# Mutations in a minibinder against a Phyllobacteriaceae acyltransferase

A phenylalanine near the target's N-terminus is the landmark of this site, with several aliphatic side chains of the starting binder gathered around its ring. The target is an acyltransferase from Phyllobacteriaceae, possibly a single domain of it, and the binder is an 83-residue miniprotein. All structures and effects come from comparing computed interfaces, not from measurement.

Target sequence: MPFRNVTLGDGCIIGDSVFFQTGRGSAIRIGNNCSFNSGCHIVASAAIEIGDNVAVGEYVSIRDQEHNFSPNTGVRGVGFRVSSIRIESNVWIGRGVYIGPGTVIASGSIVGANSVVRGIFPPNVLIAGAPAKIRKVIAE

Starting binder: VTELERLQRKRHVTIRDEETGLELSIIVQDLPDPNRARVKLVLRKTDSETGEVTSETEIYDGDINPDGTVAVAAGGLRMRVQL

That landmark is target Phe3, contacted by binder Ile15, Leu22, Leu24, Leu43 and Leu77. The binder's first strand and following loop form backbone hydrogen bonds along target Asp16 to Thr22, while its sixth strand lies against target Val6, Leu8, Cys12 and Ile13. Each round mutates the working design, the best so far, and is compared with it.

Round 1. Asp17His/Leu77Ala is predicted to be deleterious. Binder Asp17, in the first strand, only grazes target Pro2, Phe3 and Thr22, whereas Leu77, in the sixth, rests on target Phe3 and Val6. The variant cannot be placed with confidence, so its contacts are unknown. Lost hydrophobic packing at position 77 is a plausible cause, though the histidine may contribute.

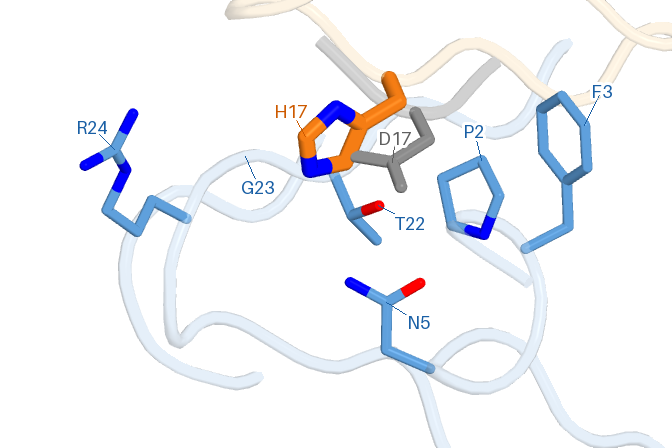
Asp17His near target Pro2, Phe3 and Thr22, with the old side chain gray, the new one orange and target residues blue. The close-ups each come from a single predicted structure, whose polar contacts are dashed; some don't hold up in repeat predictions, and the text doesn't count them.

Round 2. With Glu18Leu/Gly75Ala, predicted binding is improved, and this becomes the working design. Both are binder loop positions. Leu18 keeps the glutamate's contact with target Gln21 and backbone bond to Thr22, while Ala75 adds a methyl group against target Phe3. Binder Arg16 gains a hydrogen bond to target Gln21, and binder Arg80 and Gln82 gain backbone bonds to target Ile14. Either mutation could be responsible.

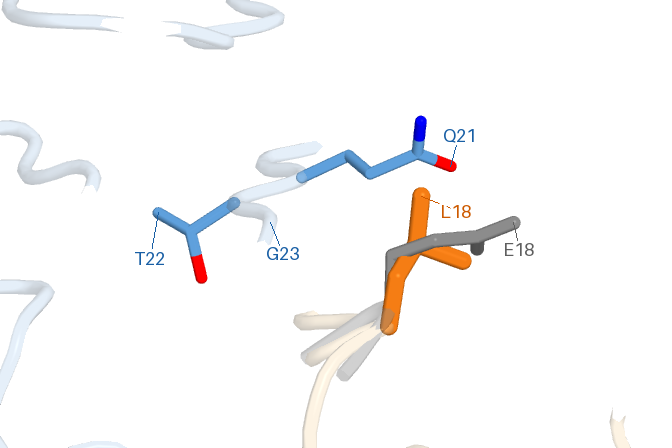
Glu18Leu beside target Gln21, Thr22 and Gly23.

Round 3. Leu18Phe/Gly76Ala is predicted to destabilize the complex severely. The ring at binder position 18 extends beyond target Gln21 to Thr22 and Gly23, while loop residue 76 loses its faint touch on target Met1. Binder Asp17 and Leu22 both come away from target Phe3, which may outweigh the new contacts. Ring bulk or lost glycine flexibility could underlie the shift.

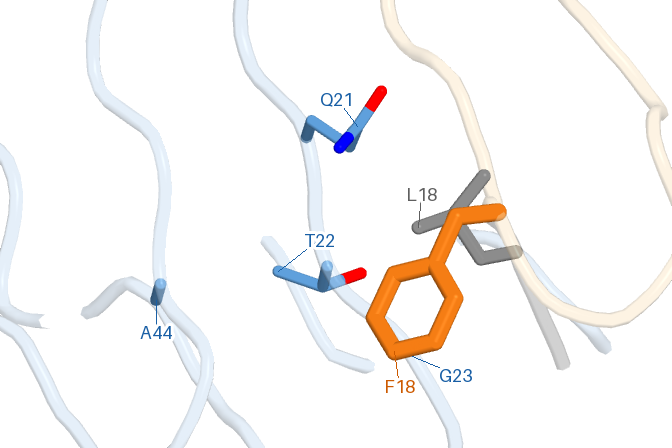
Leu18Phe with target Gln21, Thr22, Gly23 and Ala44.

Round 4. Val13Ile/Gln82Arg is predicted to be neutral, so the working design stays. In the binder's first strand, Ile13 meets target Ile14 just as valine does. In the sixth, Arg82 still lies against target Ile13, but positions 80 and 82 lose their backbone bonds to target Ile14, with no evident net cost.

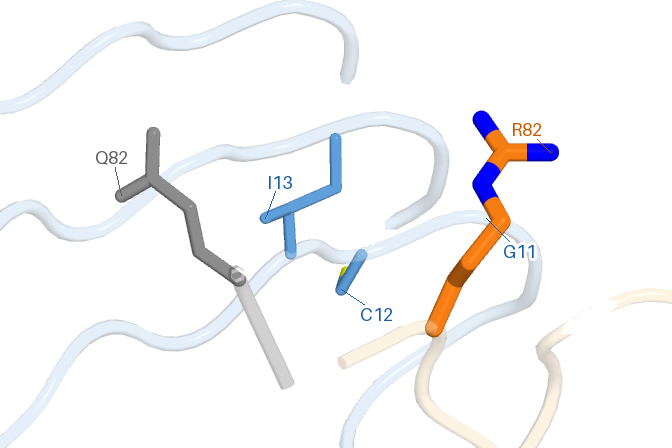
Gln82Arg near target Gly11, Cys12 and Ile13, with the old binder overlaid on the new pose.

Round 5. Predicted binding is sharply reduced by Ile15Glu/Ala74Val, and no reliable pose emerges. Binder Ile15 sits among target Phe3, Val6 and Phe20, where a carboxylate would be poorly solvated. That is the likelier cause, since Ala74, in the fifth strand, only brushes target Met1 and Pro2, but the two are not tested separately.

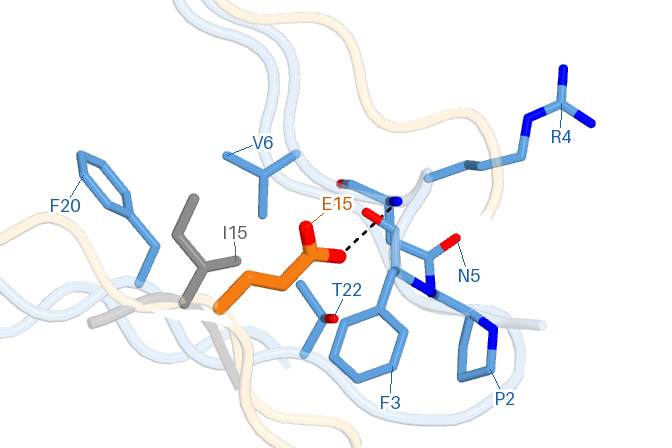
Ile15Glu among target Phe3, Val6 and Phe20.

Round 6. Glu23Tyr/Ala73Met is predicted to destabilize the complex. Binder position 23, in the second strand, hardly reaches target Phe3 before or after, and the same holds for position 73 and target Met1. The larger side chains gain no packing, and the contacts do not explain the decline.

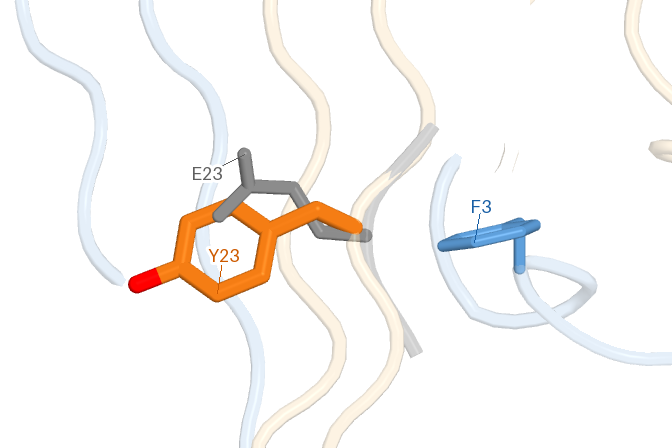
Glu23Tyr near target Phe3.

Round 7. Asp30Pro/Arg80Leu leaves predicted binding essentially unchanged. Binder position 30, in the second strand, has no lasting target contact in either form. Leu80 touches target Gly11 but lacks the arginine's backbone bonds to target Cys12 and Ile14. Binder Ala75 also leaves target Phe3, and Gln82 loses its backbone bond. The contacts give no clear reason why these losses are tolerated.

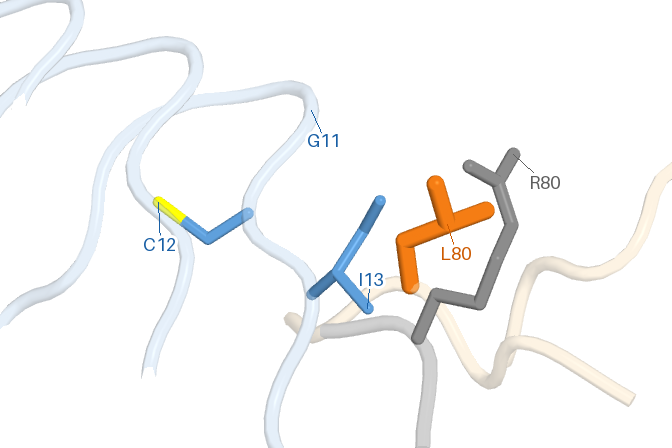
Arg80Leu beside target Gly11, Cys12 and Ile13.

Round 8. The pair Val13Ala/Leu18Thr is predicted to be deleterious. Binder Ala13 contacts target Val18 instead of Ile14. Thr18 keeps the leucine's contacts and adds a hydrogen bond to the backbone of target Thr22. Both mutations remove hydrophobic bulk, and the extra bond apparently does not compensate.

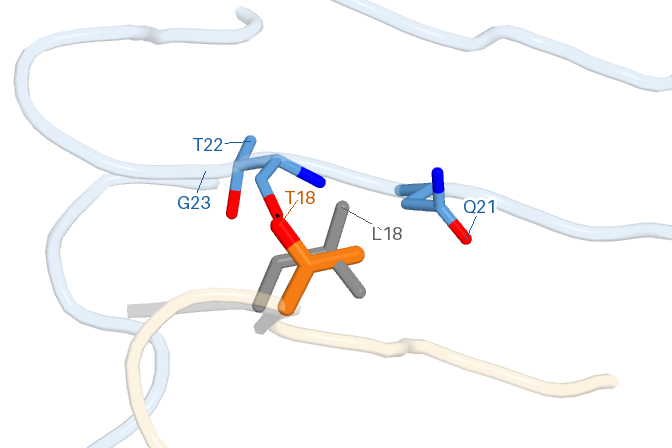
Leu18Thr alongside target Gln21, Thr22 and Gly23.

Round 9. For Val13Ile/Glu23Arg, the predicted effect is neutral. Binder Ile13 again rests on target Ile14, and Arg23 remains at the fringe of target Phe3. Together with round 4, this suggests that either branched side chain suits position 13. Charge at position 23 seems to matter little.

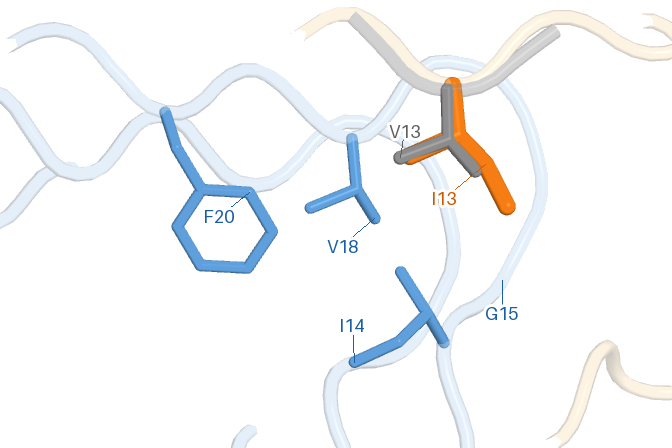
Val13Ile with target Ile14, Gly15, Val18 and Phe20.

Round 10. Arg11Lys/His12Thr is predicted neither to stabilize nor to destabilize the complex. Binder Lys11 keeps a long, positive side chain against target Asp16. Thr12 preserves the hydrogen bonds to target Asp16 and Ser17, probably because the binder supplies them through its backbone.

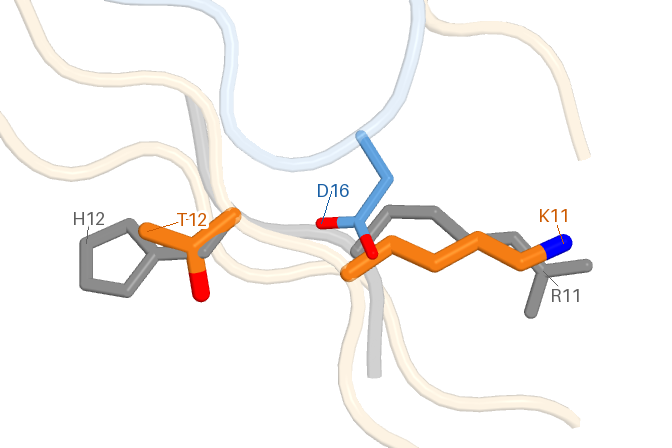
Arg11Lys/His12Thr next to target Asp16.

Round 11. Predicted binding is reduced with Leu22Phe/Leu77Ala. In the binder's second strand, Phe22 keeps the leucine's contacts with target Pro2 and Phe3. Ala77 no longer reaches target Val6, and binder Gln82 slips off target Ile13. Leu77Ala also features in round 1, which points toward a need for the longer side chain, although neither round isolates it.

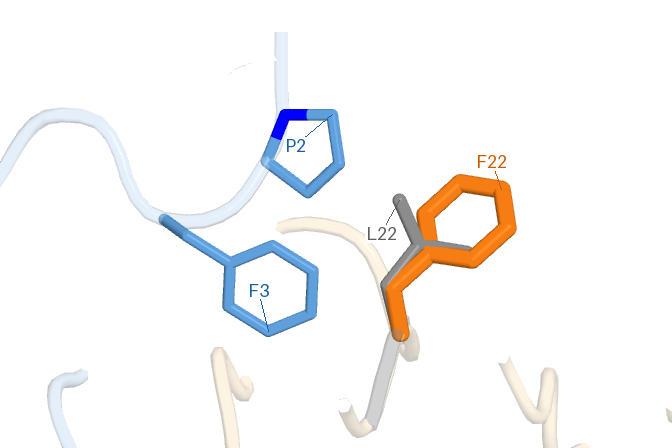
Leu22Phe against target Pro2 and Phe3.

Round 12. Arg16His/Arg78Tyr is predicted to be deleterious. Binder His16 reproduces the arginine's packing on target Phe19 and Gln21 and its hydrogen bonds. Tyr78, however, gives up a salt bridge to target Asp10, and binder Arg80 and Gln82 lose their backbone bonds to target Ile14. The lost charge is the more suggestive change, since rounds 4 and 7 tolerate losing those bonds.

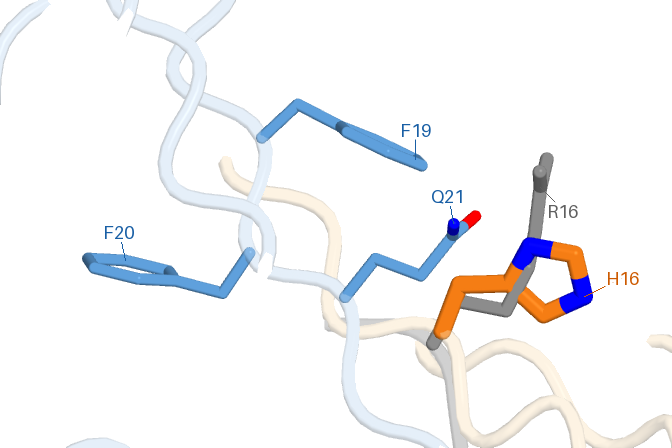
Arg16His beside target Phe19, Phe20 and Gln21.

Round 13. His12Asp/Ile15Arg is predicted to be strongly deleterious, and the binder's placement becomes uncertain. Binder Arg15 would bring a charge among target Phe3, Val6 and Phe20, while Asp12 could repel target Asp16. Considered with round 5, this suggests that the hydrophobic cluster accepts neither sign of charge.

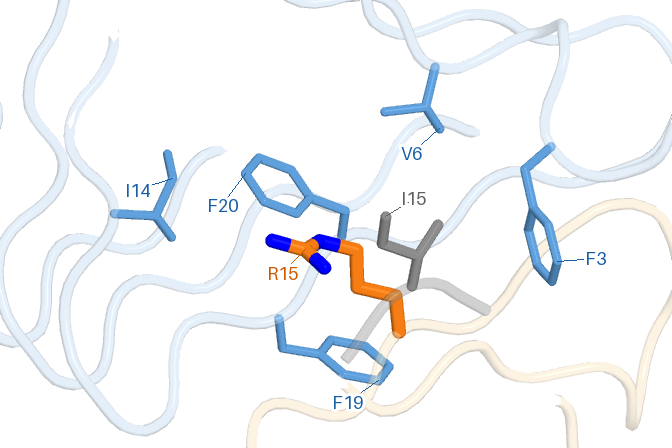
Ile15Arg near target Phe3, Val6 and Phe20, with the variant overlaid on the earlier design's pose.

Round 14. Asp17Thr/Ala75Ser greatly reduces predicted binding. Both binder positions touch target Phe3 before and after, so the contacts do not account for the drop. A serine hydroxyl may suit the ring less than alanine's methyl, or the aspartate may have a role that threonine cannot fill.

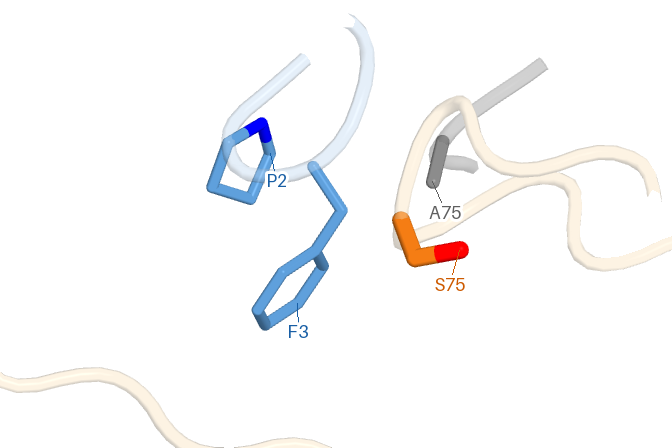
Ala75Ser near target Pro2 and Phe3, with the old binder overlaid on the new pose.

Round 15. Ala73Glu/Met79Phe is predicted to stabilize the complex substantially and becomes the working design. Binder Met79 contacts only target Ile14, whereas Phe79 spans target Leu8, Cys12 and Ile14. Glu73 makes no persistent target contact, so the ring filling this hydrophobic patch is the likelier, though unisolated, cause. Binder Leu18, Glu19 and Leu22 gain contacts with target Gly23, Gly25 and Met1, respectively, while binder Leu43 and Gln82 lose their packing on target Phe3 and Ile13.

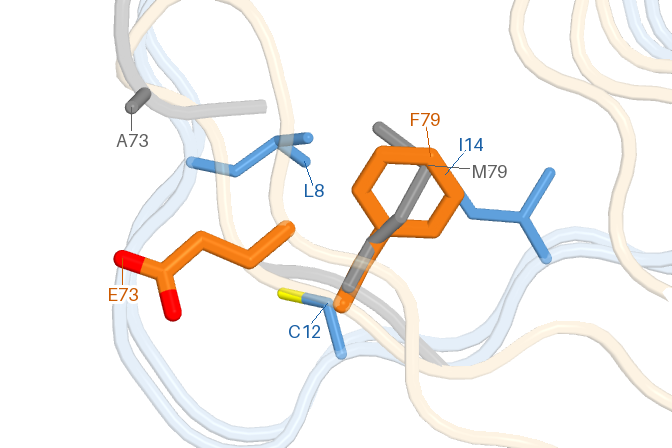
Ala73Glu/Met79Phe with target Leu8, Cys12 and Ile14.

Round 16. With Arg78Lys/Arg80Tyr, predicted binding is about the same, and the working design is retained. Binder Lys78 keeps the positive charge and, like arginine here, only skims target Leu8 and Gly9. Tyr80 preserves the backbone bonds to target Cys12 and Ile14 and the packing on Ile13. Its added contact with target Gly11 brings no evident benefit.

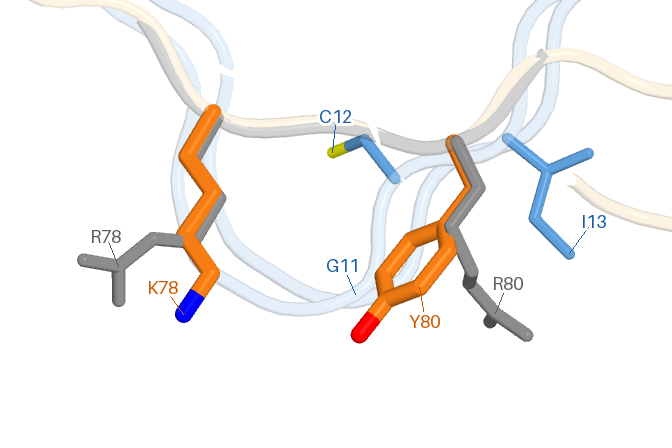
Arg78Lys/Arg80Tyr near target Gly11, Cys12 and Ile13.

The best design overall comes from round 15 and carries Glu18Leu/Ala73Glu/Gly75Ala/Met79Phe. Its interface is confidently modelled, and its predicted binding is much improved over the start.

Final binder: VTELERLQRKRHVTIRDLETGLELSIIVQDLPDPNRARVKLVLRKTDSETGEVTSETEIYDGDINPDGTVAVEAAGLRFRVQL

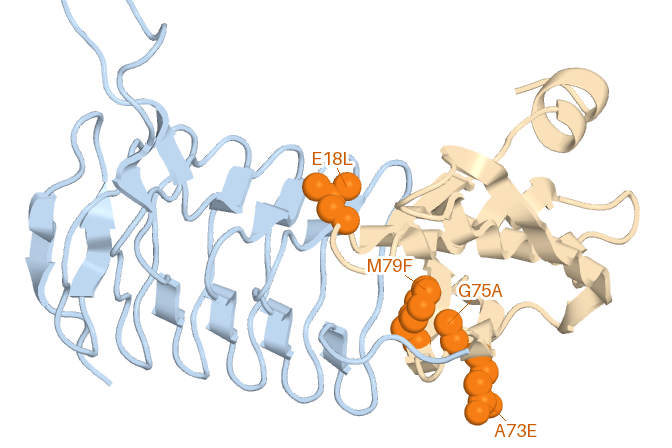
The final complex, with the target pale blue, the binder pale orange and side chains that differ from the start as orange spheres.

For this target, the predictions favor hydrophobic packing held between two backbone-paired binder strands, though paired mutations make each assignment an inference. Binder Ile15, Leu22, Leu24, Ala75 and Leu77 cover target Phe3, with Ile15 and Leu77 also reaching target Val6. The patch at target Leu8, Cys12 and Ile14 appears to suit phenylalanine at binder position 79, with valine or isoleucine at 13. Along the target's Phe19 to Thr22 strand, the favored binder residues are Thr14, Arg16, Asp17 and Leu18. Binder positions 11, 12, 80 and 82 accept some variation, and 78 fares best when positive. The predictions argue against charge at binder position 15, alanine at 13 or 77, phenylalanine or threonine at 18, and combining threonine at 17 with serine at 75.